Client: What is the target, and where does the binder sit?

Consultant: It is an FeS cluster biogenesis domain-containing protein from Anaerobacillus, possibly just one domain of it. The site spans several strands, nearby helices and loops, and the C-terminal tail. All structures and binding effects here are computed, not measured.

Client: Here is the target: MEILFTEAAHNYINEYLKCEGALLLFYDTDGCGCAVNGVPVLFITSQKDVEMLEQIKTNGIPIYMYKKHTVFFDDQLNIDYVNGRLKLFSKNQVFVHKMAFKKLENHE

And the starting nanobody, numbered sequentially along its chain: QVQLQESGGGLVQAGGSLRLSCAASGNTRGIFEYGWYRQAPGKEREFVASIYIFGSTDYADSVKGRFTISRDNAKNTVYLQMNSLKPEDTAVYYCAVSDYLDYDVSDEYDYWGQGTQVTVSS

In silico complex, binder last:
């Protein structure tokens, strides 16, 4: 599995990631385990939250995922920044037109 | 929009325990973080604990080892188990949540409860 950023997406994400954050692509099934209701969300979190997760090959910033989530996507994904939002898609389908992008609070 | 209702507060002696609950209702689909904050009279509201949808937790140093946050996804409810309570834990405890249904990258909580009083007597 590989995820490719466009230059626009890379620049946008880097404004929030800084040097210490980690990207987590999370597939939120609302607790039901049901693939049909899953929502992809891109989180910026701490390195401790992703250290045991699978690292996905990218053309830039590493993305981490739960291994069980990778089966709901295609072998190659793209992230673009379009109309002020991130878009997640493959050559076959658009997974989300306006993907939520959230920086998790760093509580001291 | 999300509504939060805290419960489980009360009066307890030092060394005692309480369990706070926060029930979320309304459009809860996009909640990705639950948090507990507290505010003592004359002080600023301070972070206590948080839990993310992926299970990771965070705690203020002052409560580590004494407080445990947990979540029941089926009931849209988060709990704060408070053990070894001290008089300095006396405060109004607030539940807060963040959701991803807005597209703001902000790390501020979107919704807050009305609070529940915890009083720890010496």
């Amino acid at each position: 599995m590989e995820i490719l950023f466009t230059e626009a997406a890379h620049n946008y994400i880097n404004e929030y990631l800084k040097c210490e954050g980690a990207l987590l692509l999370f597939y939120d099934t609302d607790g039901c385990g049901c693939a049909v209701n899953g929502v992809p969300v891109l989180f910026i979190t701490s390195q401790k939250d992703v250290e045991m997760l699978e690292q996905i090959k990218t053309n830039g910033i590493p993305i981490y995922m739960y291994k069980k989530h990778t089966v709901f996507f295609d072998d190659q994904l793209n992230i673009d920044y379009v109309n002020g939002r991130l878009k997640l898609f493959s050559k076959n389908q658009v997974f989300v037109h306006k993907m939520a992008f959230k920086k998790l609070e760093n509580h001291e | 929009q999300v509504q939060l209702q805290e419960s489980g507060g009360g009066l307890v002696q030092a060394g005692g325990s309480l369990r706070l609950s926060c029930a979320a209702s309304g459009n809860t689909r996009g909640i990705f973080e639950y948090g507990w904050y507290r505010q003592a009279p004359g002080k600023e509201r301070e972070f206590v604990a948080s839990i993310y949808i992926f299970g990771s937790t965070d705690y203020a140093d002052s409560v580590k080892g004494r407080f445990t946050i947990s979540r029941d996804n089926a009931k849209n409810t988060v709990y704060l188990q408070m053990n070894s309570l001290k008089p300095e834990d006396t405060a109004v405890y607030y539940c807060a949540v963040s959701d991803y249904l807005d597209y703001d990258v902000s790390d501020e909580y979107d919704y807050w409860g009305q609070g529940t009083q915890v009083t720890v007597s010496s």

What does isoleucine in place of the binder's Glu33 do?

Consultant: This CDR1 glutamate hydrogen-bonds to the target's His107. The mutation comes out far behind in the prediction, with no reliable binding arrangement. Isoleucine cannot make that bond, but the cause remains uncertain.

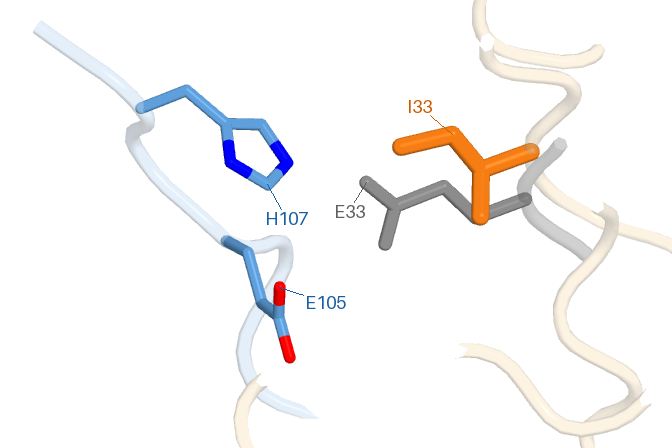
Isoleucine in place of Glu33 near target Glu105 and His107, with the old side chain gray, the new orange and the target blue. The close-ups each come from a single predicted structure, whose polar contacts are dashed; the text goes by what most predictions agree on, which may be fewer bonds.

Client: And arginine in place of Tyr52, in CDR2?

Consultant: The tyrosine rests against target Leu104 and hydrogen-bonds to the backbone of target Glu105. Arginine is predicted to boost binding and joins the parent sequence, the best design so far. It keeps both contacts and adds a salt bridge to target Asp49, the likely benefit, although binder Glu33 loses its hydrogen bond.

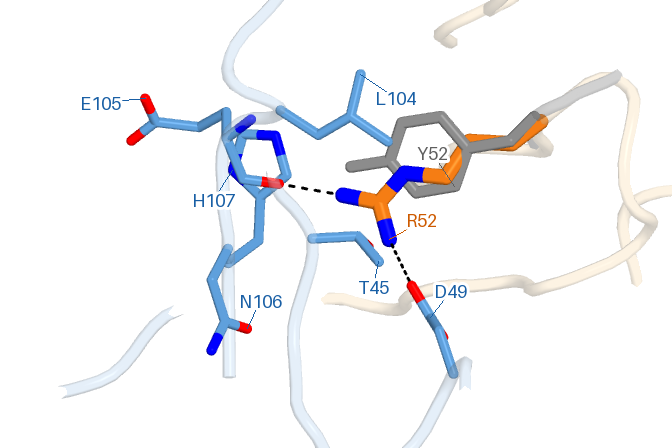
Arginine in place of Tyr52, with target Asp49, Leu104 and Glu105.

Client: What about aspartate in place of Glu33?

Consultant: The glutamate now only grazes target Leu104 and His107. This trial falls far behind the parent sequence in the prediction. Aspartate makes no lasting contact, but losing so little hardly explains the drop.

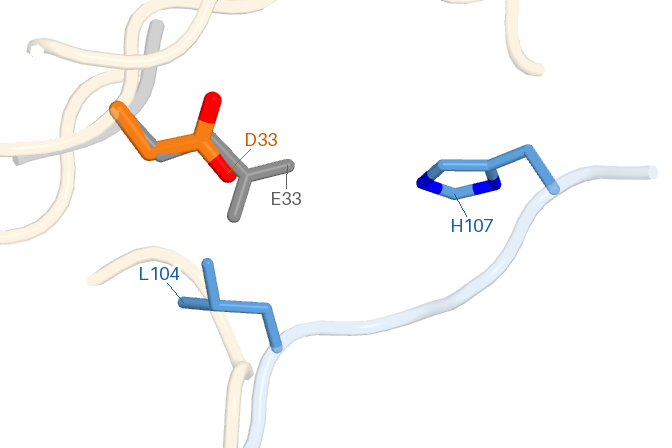
Aspartate in place of Glu33, with target Leu104 and His107.

Client: Tyrosine in place of Asp102, in CDR3?

Consultant: The aspartate forms a salt bridge with the target's Lys102. Tyrosine is predicted to diminish binding greatly, and no dependable complex emerges. Removing the lysine's charge partner is a plausible cause.

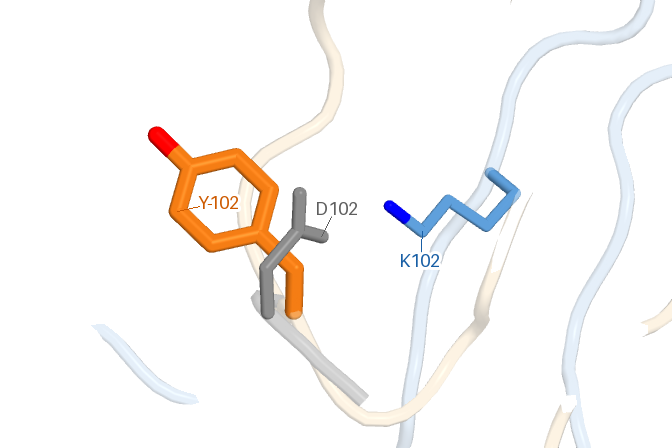
Tyrosine in place of Asp102, with target Lys102.

Client: How does tyrosine in place of Asp58 fare?

Consultant: This CDR2 aspartate lies against target His107 and hydrogen-bonds to the backbone of target His107 and Glu108, despite the latter's like charge. The prediction puts tyrosine behind. It still touches His107 and reaches target Ser46, Lys48 and Asp49, but loses the backbone bonds, which probably help hold the tail.

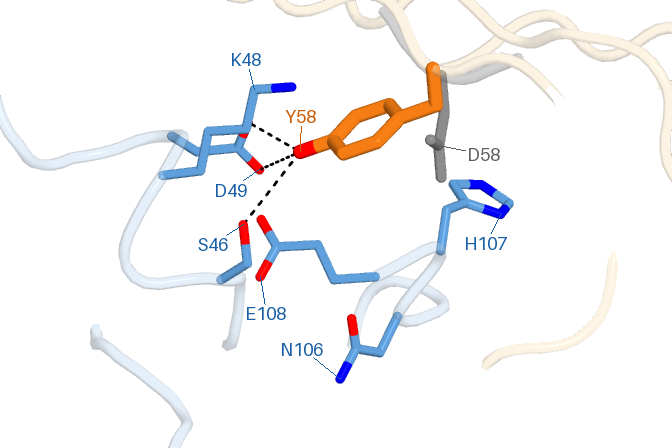
Tyrosine in place of Asp58, with target Ser46, Lys48, Asp49, His107 and Glu108.

Client: Leucine in place of Arg52?

Consultant: The arginine engages target Asp49, Leu104 and Glu105. Leucine is predicted to diminish binding. Only the Leu104 contact survives, suggesting that this position needs polar bonds as well as packing.

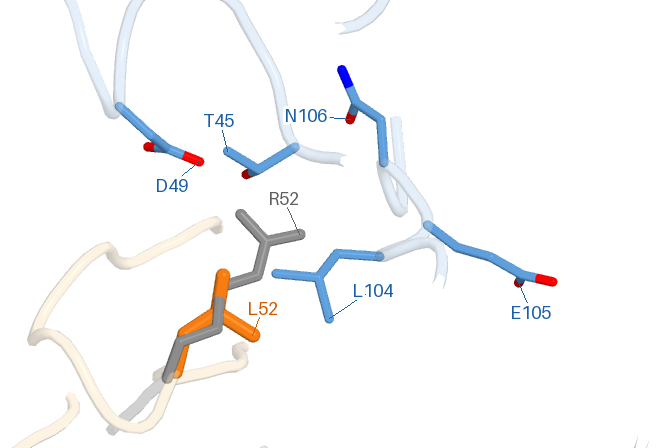
Leucine in place of Arg52, with target Asp49, Leu104 and Glu105.

Client: Serine in place of Leu101?

Consultant: This CDR3 leucine has no persistent contact with the target. Serine comes out ahead in the prediction and enters the parent sequence. It makes no such contact either, so the interface offers no explanation. A small polar residue may simply suit the loop better.

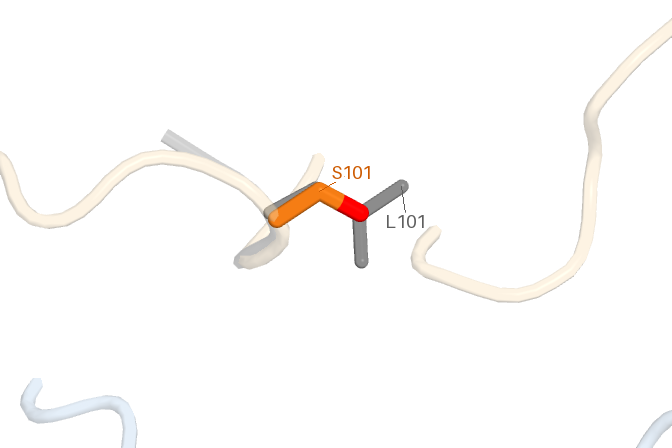
Serine in place of Leu101, with no target residue near enough to draw.

Client: Glycine in place of Ser98?

Consultant: This CDR3 serine also lacks a steady partner on the target. Predicted binding is about level, so the parent sequence stays. Glycine likewise stays clear of the target.

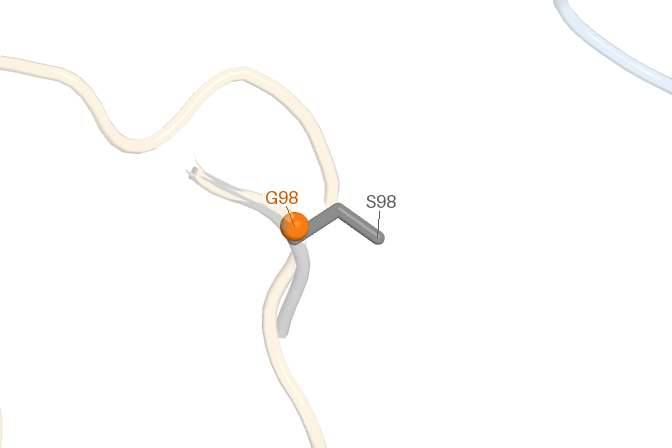
Glycine in place of Ser98, with no target residue near enough to draw.

Client: What about isoleucine in place of Glu33 together with serine in place of Asp102?

Consultant: The glutamate brushes target Leu104, and the aspartate pairs with target Lys102. Together the mutations come out far behind in the prediction. Isoleucine skims target Leu104 and Asn106, serine offers Lys102 only hydrogen bonds, and CDR2 loses bonds to target Asp49 and Tyr66. The missing salt bridge may matter, but this trial cannot separate the two effects.

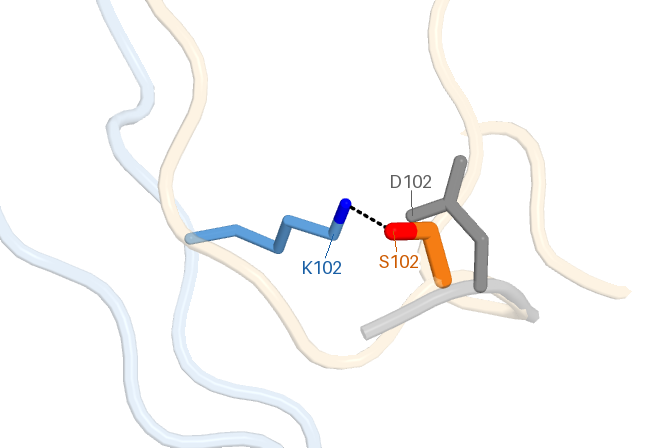
Serine in place of Asp102, with target Lys102.

Client: And isoleucine in place of Glu33 with glycine in place of Ser98?

Consultant: Of the two old residues, only the glutamate reaches the target, faintly, at Leu104. This pair is predicted to boost binding greatly, and both are carried forward. Their own contacts hardly change, but binder Asp58 gains contact with target Asn106, binder Asp107 with target Lys102, and binder Glu108 with target Leu104. The loops may settle differently. Glycine alone is neutral and isoleucine alone is tested only in the starting design, so neither can take sole credit.

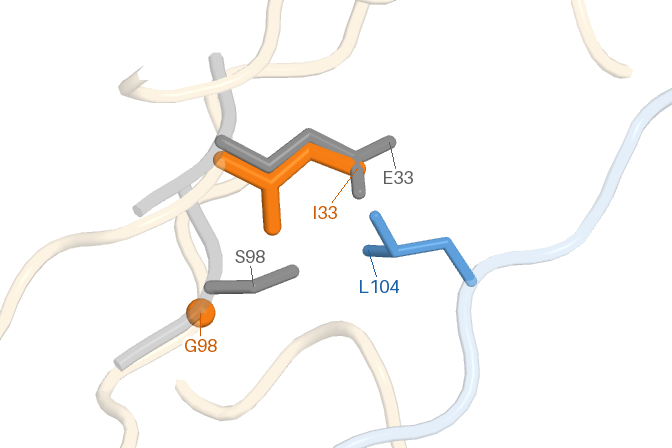
Isoleucine in place of Glu33 and glycine in place of Ser98, with target Leu104.

Client: Tyrosine in place of the binder's Glu108?

Consultant: This CDR3 glutamate lies against target Leu104 and Glu105 and hydrogen-bonds to the latter's backbone. In the prediction, tyrosine comes out behind. It holds no lasting contact, so those interactions apparently outweigh any repulsion between the two glutamates.

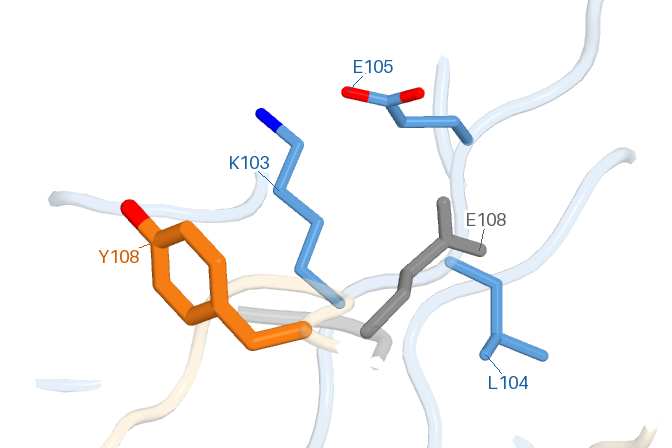
Tyrosine in place of binder Glu108, with target Lys103, Leu104 and Glu105.

Client: Arginine in place of Ile33, plus histidine in place of Tyr59?

Consultant: The isoleucine grazes target Leu104, while the CDR2 tyrosine's backbone hydrogen-bonds to target Glu108. A large loss of binding is predicted. Arginine also only grazes Leu104, histidine loses the bond, and binder Asp58 gives up contacts with target Asn106 and Glu108. The hold on the tail seems to loosen, though either mutation could be responsible.

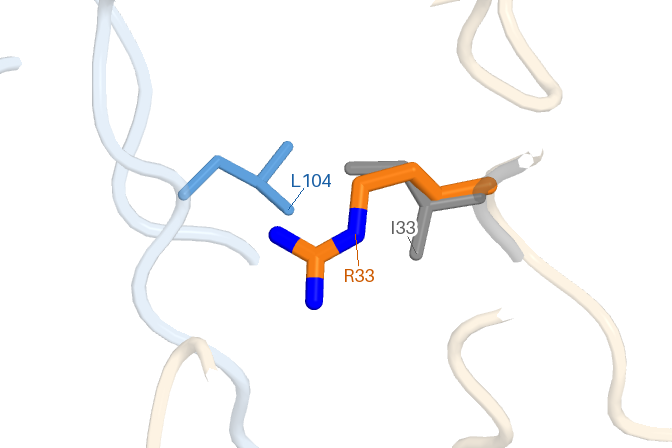
Arginine in place of Ile33, with target Leu104.

Client: Tryptophan in place of Tyr59?

Consultant: Again the old contact is that backbone bond to target Glu108. The prediction shows essentially no change, and tyrosine stays. Tryptophan leans on Glu108 instead, perhaps offsetting the lost bond.

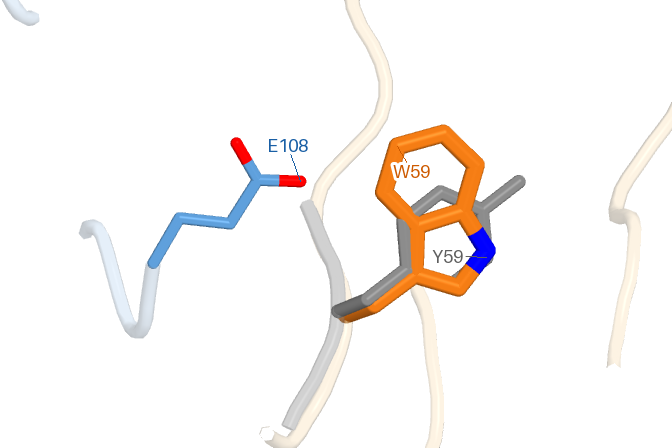
Tryptophan in place of Tyr59, with target Glu108.

Client: Tryptophan in place of Tyr100?

Consultant: This CDR3 tyrosine hydrogen-bonds to target Asp28 and nestles against it and target Val39, Val41 and Ala100. The mutation is predicted to diminish binding sharply. Tryptophan keeps the packing but loses the hydrogen bond, which suggests that the hydroxyl matters, though extra bulk may also hurt.

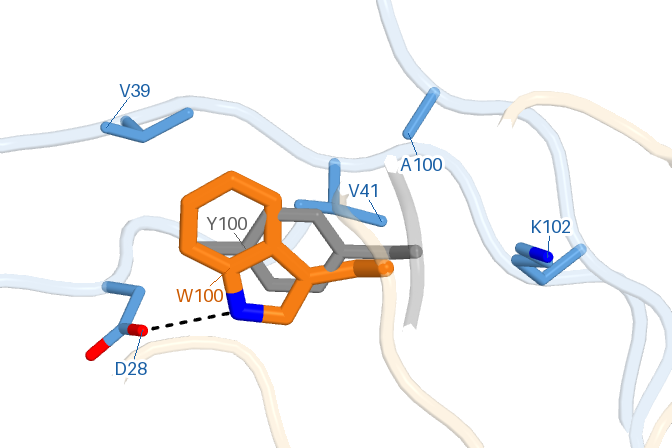
Tryptophan in place of Tyr100, with target Asp28, Val39, Val41 and Ala100.

Client: Methionine in place of Phe54?

Consultant: This CDR2 ring sits among target Leu24, Phe26, Phe43, Asp49, Tyr66 and Leu104, and the residue's backbone bonds to Tyr66. Methionine ends up behind in the prediction. It touches only Tyr66 and Leu104, and neighboring binder residues lose hydrogen bonds. A flexible chain probably fills this largely hydrophobic pocket less well than a flat ring.

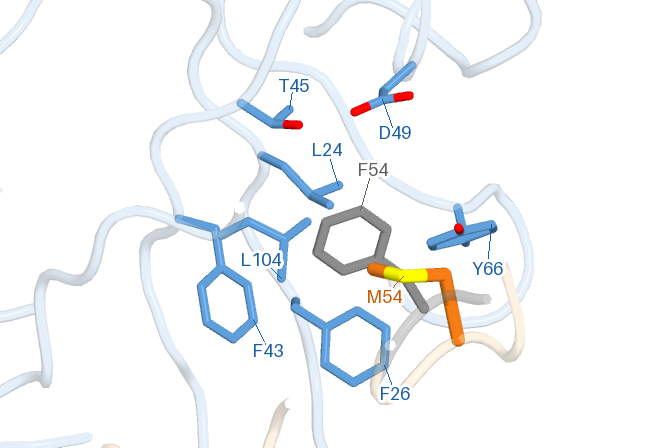
Methionine in place of Phe54, with target Leu24, Phe26, Phe43, Tyr66 and Leu104.

Client: Asparagine in place of Tyr59?

Consultant: The tyrosine contributes its backbone bond to target Glu108. Predicted binding holds about even, leaving the parent sequence unchanged. Asparagine keeps the bond, as one might expect of a main-chain contact.

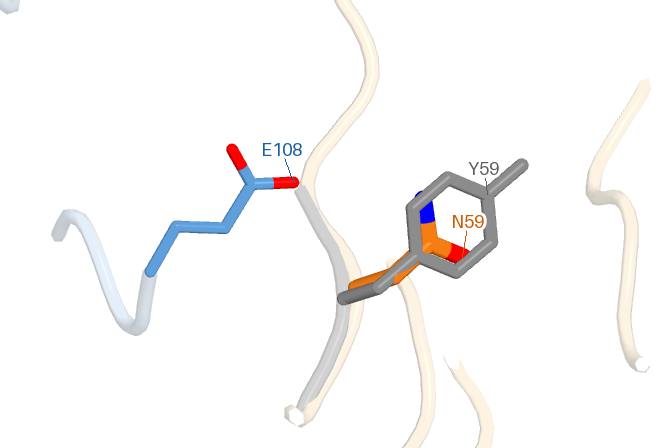
Asparagine in place of Tyr59, with target Glu108.

Client: Which design is best overall?

Consultant: The one with Ile33, Arg52, Gly98 and Ser101, which comes out far ahead of the start in the prediction, with a confidently modelled interface: QVQLQESGGGLVQAGGSLRLSCAASGNTRGIFIYGWYRQAPGKEREFVASIRIFGSTDYADSVKGRFTISRDNAKNTVYLQMNSLKPEDTAVYYCAVGDYSDYDVSDEYDYWGQGTQVTVSS

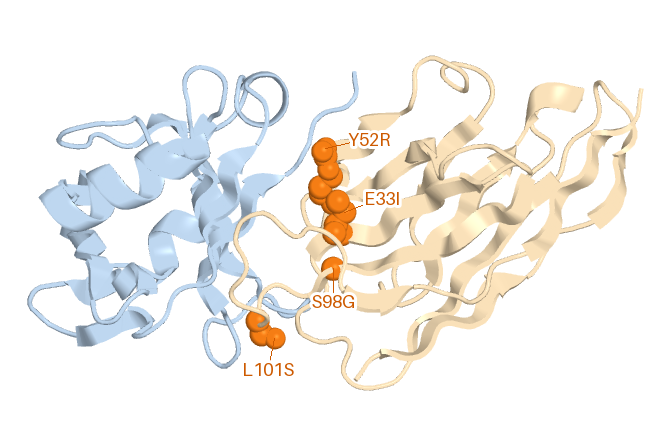
The final complex, target pale blue and binder pale orange, with side chains that differ from the start as orange spheres.

Client: So what does this target want from a binder?

Consultant: The predictions favor aromatic anchors surrounded by polar partners. Binder Phe54 fills the pocket around target Phe26 and Phe43, and binder Tyr100 combines packing with a hydrogen bond to target Asp28. Binder Arg52 and Asp102 supply opposite charges for target Asp49 and Lys102, while binder Asp58 and Glu108 hold the tail's backbone. Binder Arg29 pairs with target Asp28 and Asp30, though no trial tests it.

Away from direct contact, the predictions favor serine at binder position 101 and isoleucine at 33 paired with glycine at 98. Position 59 tolerates tryptophan or asparagine. They argue against aspartate at 33, methionine at 54, tryptophan at 100, and trading the charged residues at 52, 58, 102 or 108 for bulky neutral ones.